# Side-chain substitutions in a minibinder against a uracil-DNA glycosylase-like protein

The target was a uracil-DNA glycosylase-like domain-containing protein from the Bacteroidota/Chlorobiota group.

Target sequence, possibly one domain of the protein: MNTTFAEHVIDFNKNLSYTGNLPEGFEVLNPYLDNPETLTVMQEFYHKYYDDSIRRKFMIGINPSRHGAGVTGVPFTDTKRLKSVCGIKMKSAYTHEVSSVFMYDMIEEYGGADLFYKDIYINSPFPLAIVRKTKNGWLNANYYDDRELFNFVKDFMIETLKKHISLNLDTSEVFVLGKKNADFLSKLNKEAKLFDTMTVLEHPRYIQQYKSKDKQLYIDKYILALKK

Starting binder sequence: DDEDEFDLLLEDSAQKFLAVLVQMIQGGASNKEIRAKAAAAMKSAIEKFSSFNDDDDDDDDDEAEANRRFIVKVFSEAFKEFIEDFQ

Folding the sequences together gives this model.
Amino acid sequence: MNTTFAEHVIDFNKNLSYTGNLPEGFEVLNPYLDNPETLTVMQEFYHKYYDDSIRRKFMIGINPSRHGAGVTGVPFTDTKRLKSVCGIKMKSAYTHEVSSVFMYDMIEEYGGADLFYKDIYINSPFPLAIVRKTKNGWLNANYYDDRELFNFVKDFMIETLKKHISLNLDTSEVFVLGKKNADFLSKLNKEAKLFDTMTVLEHPRYIQQYKSKDKQLYIDKYILALKK
Amino acid sequence: DDEDEFDLLLEDSAQKFLAVLVQMIQGGASNKEIRAKAAAAMKSAIEKFSSFNDDDDDDDDDEAEANRRFIVKVFSEAFKEFIEDFQ
Repeated sequence: MNTTFAEHVIDFNKNLSYTGNLPEGFEVLNPYLDNPETLTVMQEFYHKYYDDSIRRKFMIGINPSRHGAGVTGVPFTDTKRLKSVCGIKMKSAYTHEVSSVFMYDMIEEYGGADLFYKDIYINSPFPLAIVRKTKNGWLNANYYDDRELFNFVKDFMIETLKKHISLNLDTSEVFVLGKKNADFLSKLNKEAKLFDTMTVLEHPRYIQQYKSKDKQLYIDKYILALKK
Repeated sequence: DDEDEFDLLLEDSAQKFLAVLVQMIQGGASNKEIRAKAAAAMKSAIEKFSSFNDDDDDDDDDEAEANRRFIVKVFSEAFKEFIEDFQ
């Protein structure tokens, strides 16, 4: 009896940790260790949408937001979308994330969550939230926000991407969210030869912040890229 | 990069705002009290963050207006969806 796609992802997430070095002022948050309900809702999500052995396209984000996947354990999914679209309740937190709004509007135009998740697997080269200490407190950080940070996490990210790819993903073309993310993923791919081509899409946060009046144009661009 | 920090700070502030609203509902707050708190929180965020990227005294009024619009958008969307869940 073969392990399902869902079981592989769940096992990956249960064993996920970063134990390497970080520059001063950076920390990694692991929601799967910090909140037992995160493990529960993550398992419900993957069993609902990924309980099969289907080969999928790979969509690559940057790293989780501490307010979205950093709470729910589900990429680009705040508690609002987890409940209203996926039908999965999370009692210990209530979150709203701007990227989740765009992503689930796009998923609806794609044909709904059932169809979208049968075709696409979403994850990140660094699938845990990173926070940076500032004068205003600890705020979200991207893996590429600091050169020393990137150098410390680079090998972990290459190994993580290899683990994702082993989930039965189509690596002939991957879909990368964000231009700067694509630039850094190109560096990783040059070193490790993980996938053949990248199609770069504007990141949901960028669209919501700077292009909100043209939101439908970007949804259409996503659909055209993903449904070819 | 102050614009990236602005976005992240607003998102963090909106999450704290939502946590307060949840606590108020659990404490039995009325719909009027919830709406008044939301209006006060949005006003406070505008006052605190509209000039976040103030690099000098002659910043463009268009930038402050854009910041205000984004603050209103973030807080209004969060509140609208919160109300839908708790009605």

Every structure and every effect on binding described here was predicted by computation, and none was measured.

## Trial 1: Positions 52 and 81

Predicted affinity after substituting F to Y at position 52 and E to K at position 81 stood far below that of the starting design. The variant could not be placed reliably on the target.

Binder F52 lay in a loop with no consistent target contact. Binder E81, in helix 3, had formed a salt bridge with target R81 and a hydrogen bond with H96, and had rested against K80. Lysine put a positive charge beside these basic target residues, a likely source of repulsion, although the loop substitution may also have contributed. Neither substitution was kept.

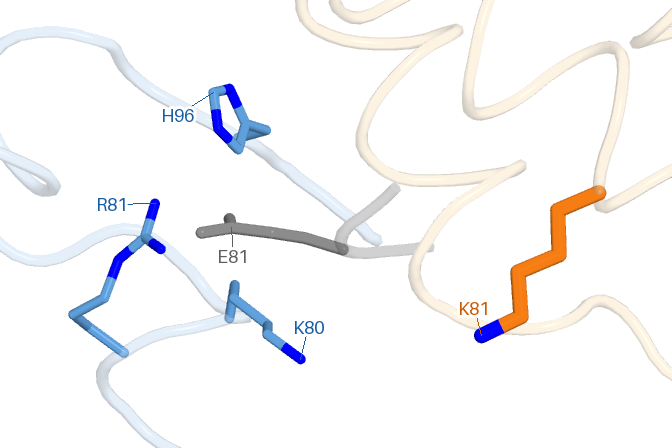
E to K at position 81, laid onto the earlier design's pose near target K80, R81 and H96, with the old side chain in gray, the new one in orange and target residues in blue. Here and below, any dashes link polar atoms that lie close in one sampled model; the text counts only contacts that most of the models share.

## Trial 2: Positions 8 and 77

Computationally, the binder carrying L to F at position 8 and E to P at position 77 bound far less favorably than the starting design. No dependable binding arrangement emerged.

Binder L8, in helix 1, had lain against target L139 and N140, while binder E77, in helix 3, had only grazed target H96. Phenylalanine may have been too bulky for its site. Proline, which lacks the backbone NH needed for helical hydrogen bonding, may have distorted helix 3. These effects could not be separated, and both substitutions were dropped.

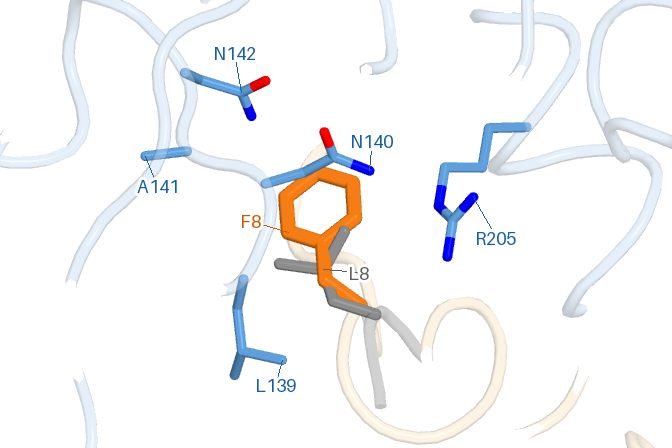
L to F at position 8, with target L139, N140, A141, N142 and R205.

## Trial 3: Position 7

Benchmarked against the starting design, the variant with D to N at position 7 ranked higher for predicted binding.

Binder D7, in helix 1, had touched and hydrogen-bonded to target Q209, and its backbone had hydrogen-bonded to target R205. N7 retained only the hydrogen bond to Q209, and binder E11 lost its salt bridge with R205. The contacts therefore did not explain the gain. A neutral amide may have been easier than a carboxylate to accommodate in this very acidic stretch of the binder. N7 was carried forward.

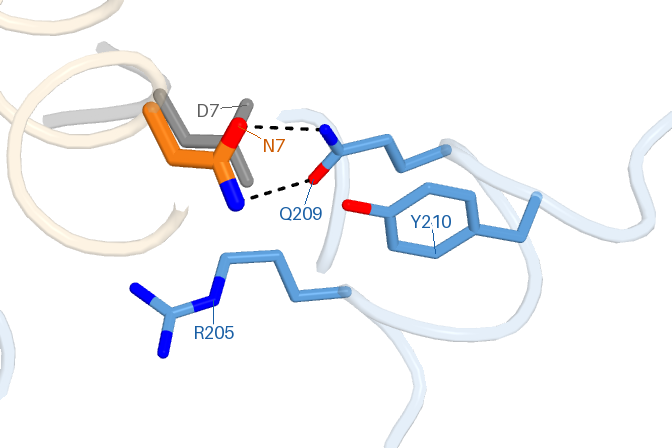
D to N at position 7, with target R205, Q209 and Y210.

## Trial 4: Positions 7 and 81

With N to S at position 7 and E to H at position 81, predicted affinity fell far below that of the best design so far. The model settled on no trustworthy pose.

Serine was shorter than binder N7 and may not have reached target Q209. Histidine could not supply the negative charge that binder E81 had offered to target R81. Each helix thus risked losing a polar contact, and the decline could not be assigned to either. N7 and E81 stayed.

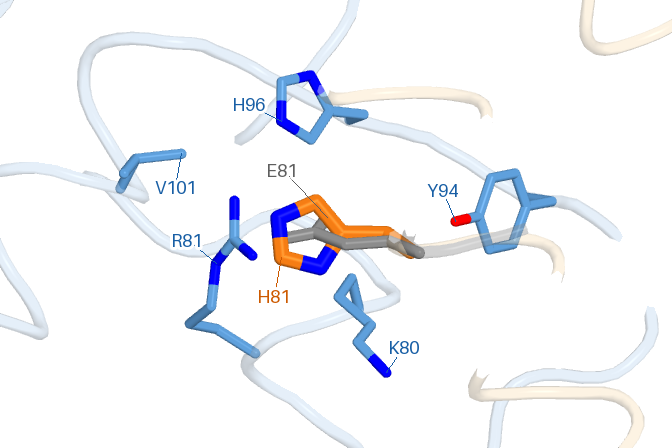
E to H at position 81, with target K80, R81, Y94, H96 and V101.

## Trial 5: Positions 5 and 81

The binder carrying E to P at position 5 and E to P at position 81 was computed to bind far less favorably than the best design so far. Its position on the target was left uncertain.

Binder E5, early in helix 1, had made only glancing contact with target N136 and L139. Proline at binder position 81 removed the side chain that engaged target R81 and H96, and could have bent the backbone that hydrogen-bonded to Y94. Every replacement of E81 had now accompanied a large predicted loss, which suggested that the glutamate mattered, though it was never changed alone. The pair was discarded.

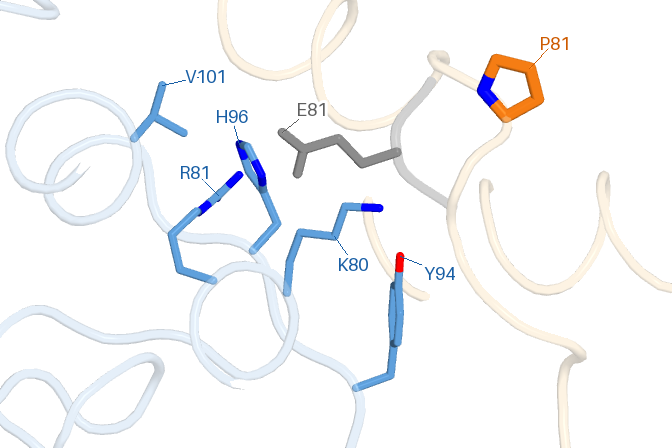
E to P at position 81, laid onto the earlier design's pose near target K80, R81, Y94, H96 and V101.

## Trial 6: Positions 18 and 85

Set against the best design so far, the variant with L to N at position 18 and D to W at position 85 ranked far lower for predicted binding. It yielded no reliable model of the complex.

Both original residues had met target Y94. Binder L18 had offered it a nonpolar surface from helix 1, while binder D85 had hydrogen-bonded to it from helix 3 and formed a salt bridge with target K80. Asparagine made the first site polar, and tryptophan replaced a small acid with a large uncharged ring. Either could have disrupted this patch, and neither was kept.

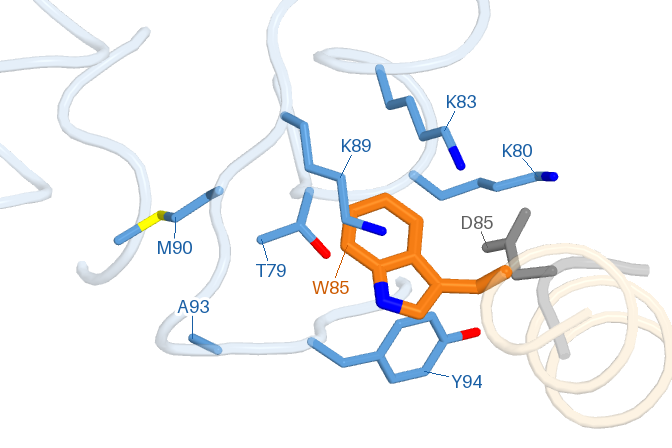
D to W at position 85, with target T79, K80, K83, K89, M90, A93 and Y94.

## Trial 7: Position 11

Predicted affinity after E to M at position 11 stood far below that of the best design so far. The binder no longer took up a convincing pose.

Binder E11, in helix 1, had only brushed target H67, V98 and R205, too little contact to explain so large an effect. Its charge may have complemented R205 at a distance, or methionine may have suited these largely polar surroundings poorly. E11 was retained.

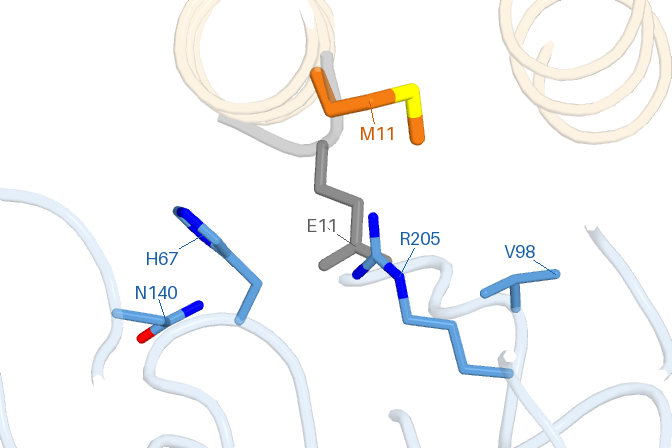
E to M at position 11, with target H67, V98, N140 and R205.

## Trial 8: Position 85

Computationally, the binder carrying D to N at position 85 bound much less favorably than the best design so far.

Binder N85 still lay against target Y94 and made a new hydrogen bond to K83, but it lost the salt bridge with K80 and the hydrogen bond to Y94. Binder E11 regained its salt bridge with target R205, evidently without compensating. Because asparagine is nearly the size of aspartate, the result pointed to a need for negative charge here, consistent with the tryptophan variant. D85 stayed.

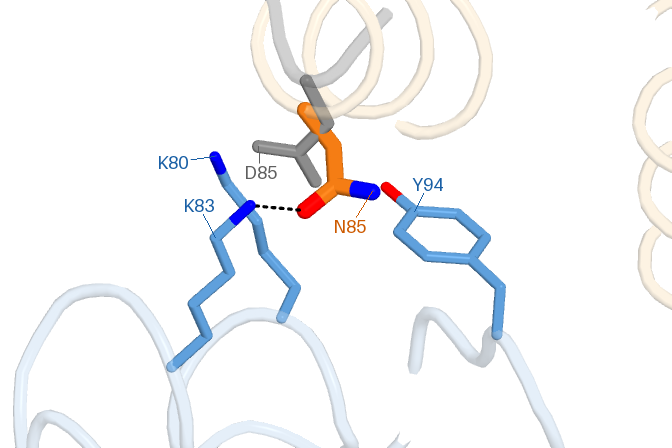
D to N at position 85, with target K80, K83 and Y94.

## Trial 9: Positions 3 and 8

Compared with the best design so far, the variant with E to D at position 3 and L to D at position 8 ranked higher for predicted binding.

Binder E3 had hardly reached target Y210, whereas D3 lay against it and formed a hydrogen bond. Binder L8 had simply rested against target N140. D8 contacted both L139 and N140, formed a salt bridge with R66, and hydrogen-bonded to H67 and the N140 backbone. A small acid apparently used polar partners that leucine could not.

Elsewhere, binder D4 gained a salt bridge with target R205, while binder Q15 lost contact with target H67 and binder F82 lost its backbone hydrogen bond to target Y94. The gain belonged to the pair of substitutions, and both were carried forward.

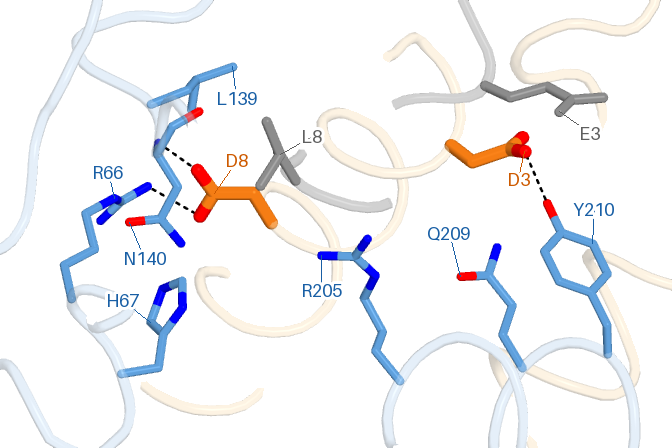
L to D at position 8 and E to D at position 3, with target R66, H67, L139, N140, R205, Q209 and Y210.

## Trial 10: Position 15

After Q to N at position 15, predicted affinity stood above that of the best design so far.

Binder Q15, in helix 1, had been left touching only target T95. N15 kept that contact, met H67 and hydrogen-bonded to the backbone of H96. Binder F82 also recovered its backbone hydrogen bond to target Y94. Glutamine had made these same contacts in the starting design, so the shorter amide probably fitted better in the context of the intervening substitutions. N15 was carried forward.

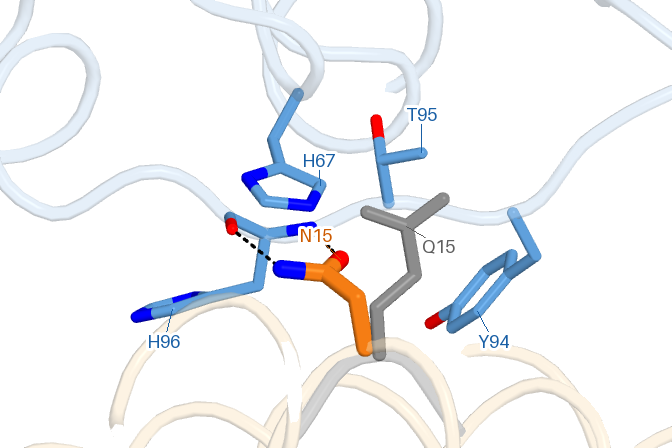
Q to N at position 15, with target H67, Y94, T95 and H96.

## Trial 11: Position 9

The binder carrying L to R at position 9 was computed to bind comparably to the best design so far.

Binder L9, in helix 1, had lain against target N136 and L139. Arginine preserved both contacts, presumably through its aliphatic stem, and added hydrogen bonds to T134 and the N136 backbone. Binder D12 gained a hydrogen bond to target H67, while binder E5 lost one to target N136. The new bonds may have done little more than replace bonds to water. L9 stayed.

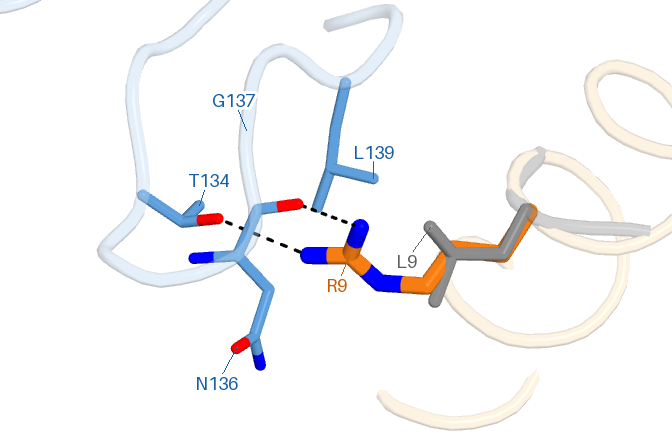
L to R at position 9, with target T134, N136, G137 and L139.

## Trial 12: Position 12

Benchmarked against the best design so far, the variant with D to T at position 12 ranked about equally for predicted binding.

Binder D12, in helix 1, had formed a salt bridge with target R66, and T12 instead hydrogen-bonded to R66 and H67. Binder N15 gained a hydrogen bond to H67, and binder K73 lost contact with target Q208. Charge seemed dispensable here, perhaps because binder D8 also paired with R66. D12 was retained.

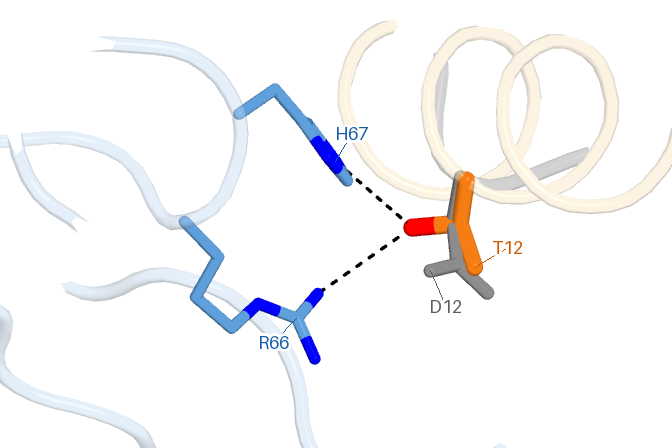
D to T at position 12, with target R66 and H67.

## Trial 13: Positions 9 and 70

Predicted affinity after L to I at position 9 and F to P at position 70 stood far below that of the best design so far.

Binder I9 met target N136 and L139 just as leucine had. Binder F70 had rested against target Q209, which P70 scarcely reached. In helix 1, binder N7 gained hydrogen bonds to target R205 and Y210, while binder D3 lost its bond to Y210. Exchanging an aromatic ring for proline within helix 3 seemed the likelier cause, but the pairing left this unproven. Both substitutions were dropped.

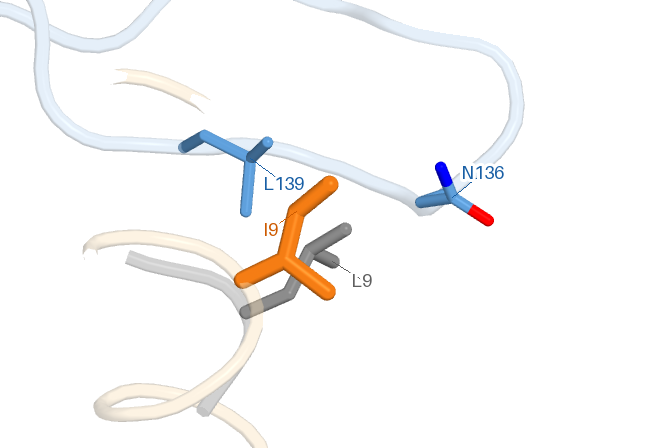
L to I at position 9, with target N136 and L139.

## Trial 14: Positions 8 and 77

Computationally, the binder carrying D to E at position 8 and E to W at position 77 bound far less favorably than the best design so far.

Binder E8 kept the salt bridge with target R66 and added one with R205, but lost the hydrogen bonds that D8 had made to the side chain and backbone of N140. Binder E77 had by now come to hydrogen-bond with target H96, whereas W77 lay against V101 instead. Binder K73 exchanged its contact with target Q208 for a hydrogen bond to S212. Lost hydrogen bonds at either substituted site could have outweighed the new contacts. D8 and E77 stayed.

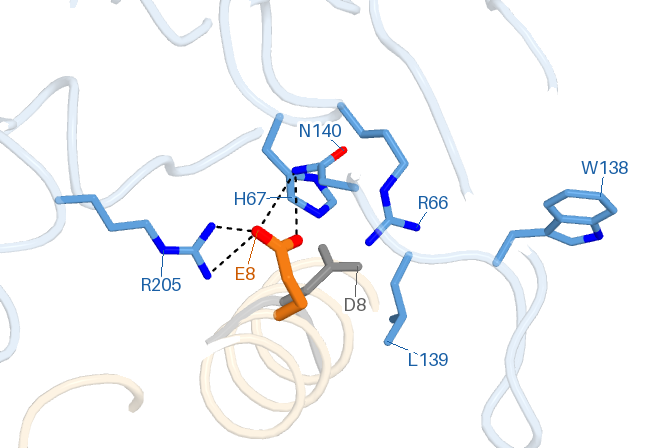
D to E at position 8, with target R66, H67, W138, L139, N140 and R205.

## Trial 15: Position 7

Set beside the best design so far, the variant with N to Q at position 7 ranked about equally for predicted binding.

Binder N7 had rested against target R205 and hydrogen-bonded to Q209. The longer Q7 stayed against R205 and moved its hydrogen bond to that residue. The site appeared to accept a neutral amide of either length. N7 was retained.

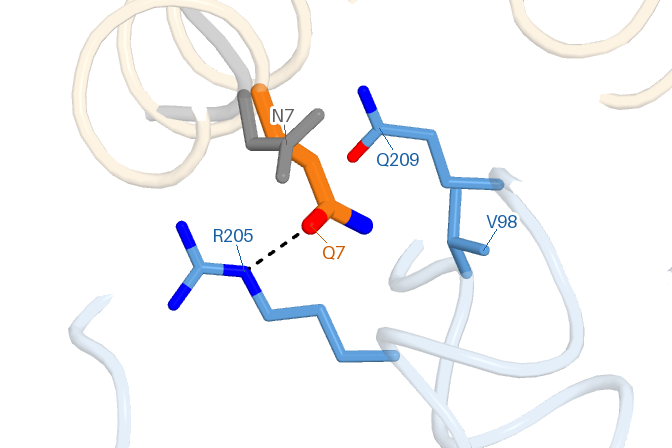
N to Q at position 7, with target V98, R205 and Q209.

## Trial 16: Position 3

With D to R at position 3, predicted affinity stood roughly level with that of the best design so far.

Binder D3 had hydrogen-bonded to target Y210, while R3 only lay against it. Tolerance of a charge reversal suggested that this position contributed little specific binding, and indirectly that D8 had supplied more of the gain in trial 9. D3 stayed.

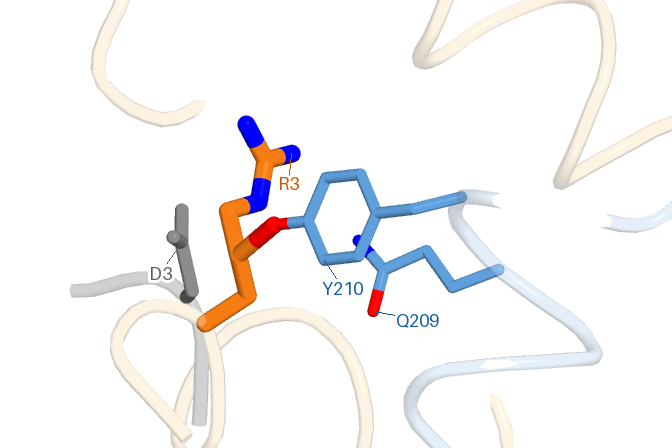
D to R at position 3, with target Q209 and Y210.

## The final design and what the target favored

The best design overall came from trial 10, and its predicted binding was far better than that of the starting design, with a confidently modelled interface. It carried E to D at position 3, D to N at position 7, L to D at position 8 and Q to N at position 15.

Final binder sequence: DDDDEFNDLLEDSANKFLAVLVQMIQGGASNKEIRAKAAAAMKSAIEKFSSFNDDDDDDDDDEAEANRRFIVKVFSEAFKEFIEDFQ

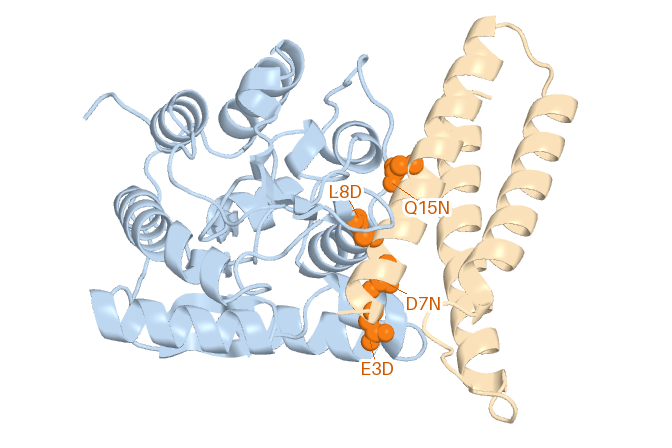
The whole final complex, with the target in pale blue, the binder in pale orange and the side chains that differ from the start as orange spheres.

On binder helix 3, the predictions favored acids facing the target's K80, R81 and K83. The evidence was clearest for D85, where even asparagine brought a large predicted loss, and suggestive for E81. Binder L18, V22, F82 and F86 supplied nonpolar contacts around target Y94, while binder E77 met target H96 and binder F70 met target Q209, although none of these was tested alone.

On helix 1, the predictions favored a neutral amide at position 7 near target R205 and Q209, and asparagine at position 15 beside target H67, T95 and H96. They also favored glutamate over methionine at position 11 and, less certainly, aspartate at position 8 between target R66 and N140. Positions 3, 9 and 12 were more permissive, accepting arginine, arginine and threonine, respectively.

The predictions argued against removing the charge at positions 11, 81 or 85. Prolines in the binding helices and new aromatic rings at positions 8, 77 or 85 also accompanied large predicted losses, though always alongside another substitution.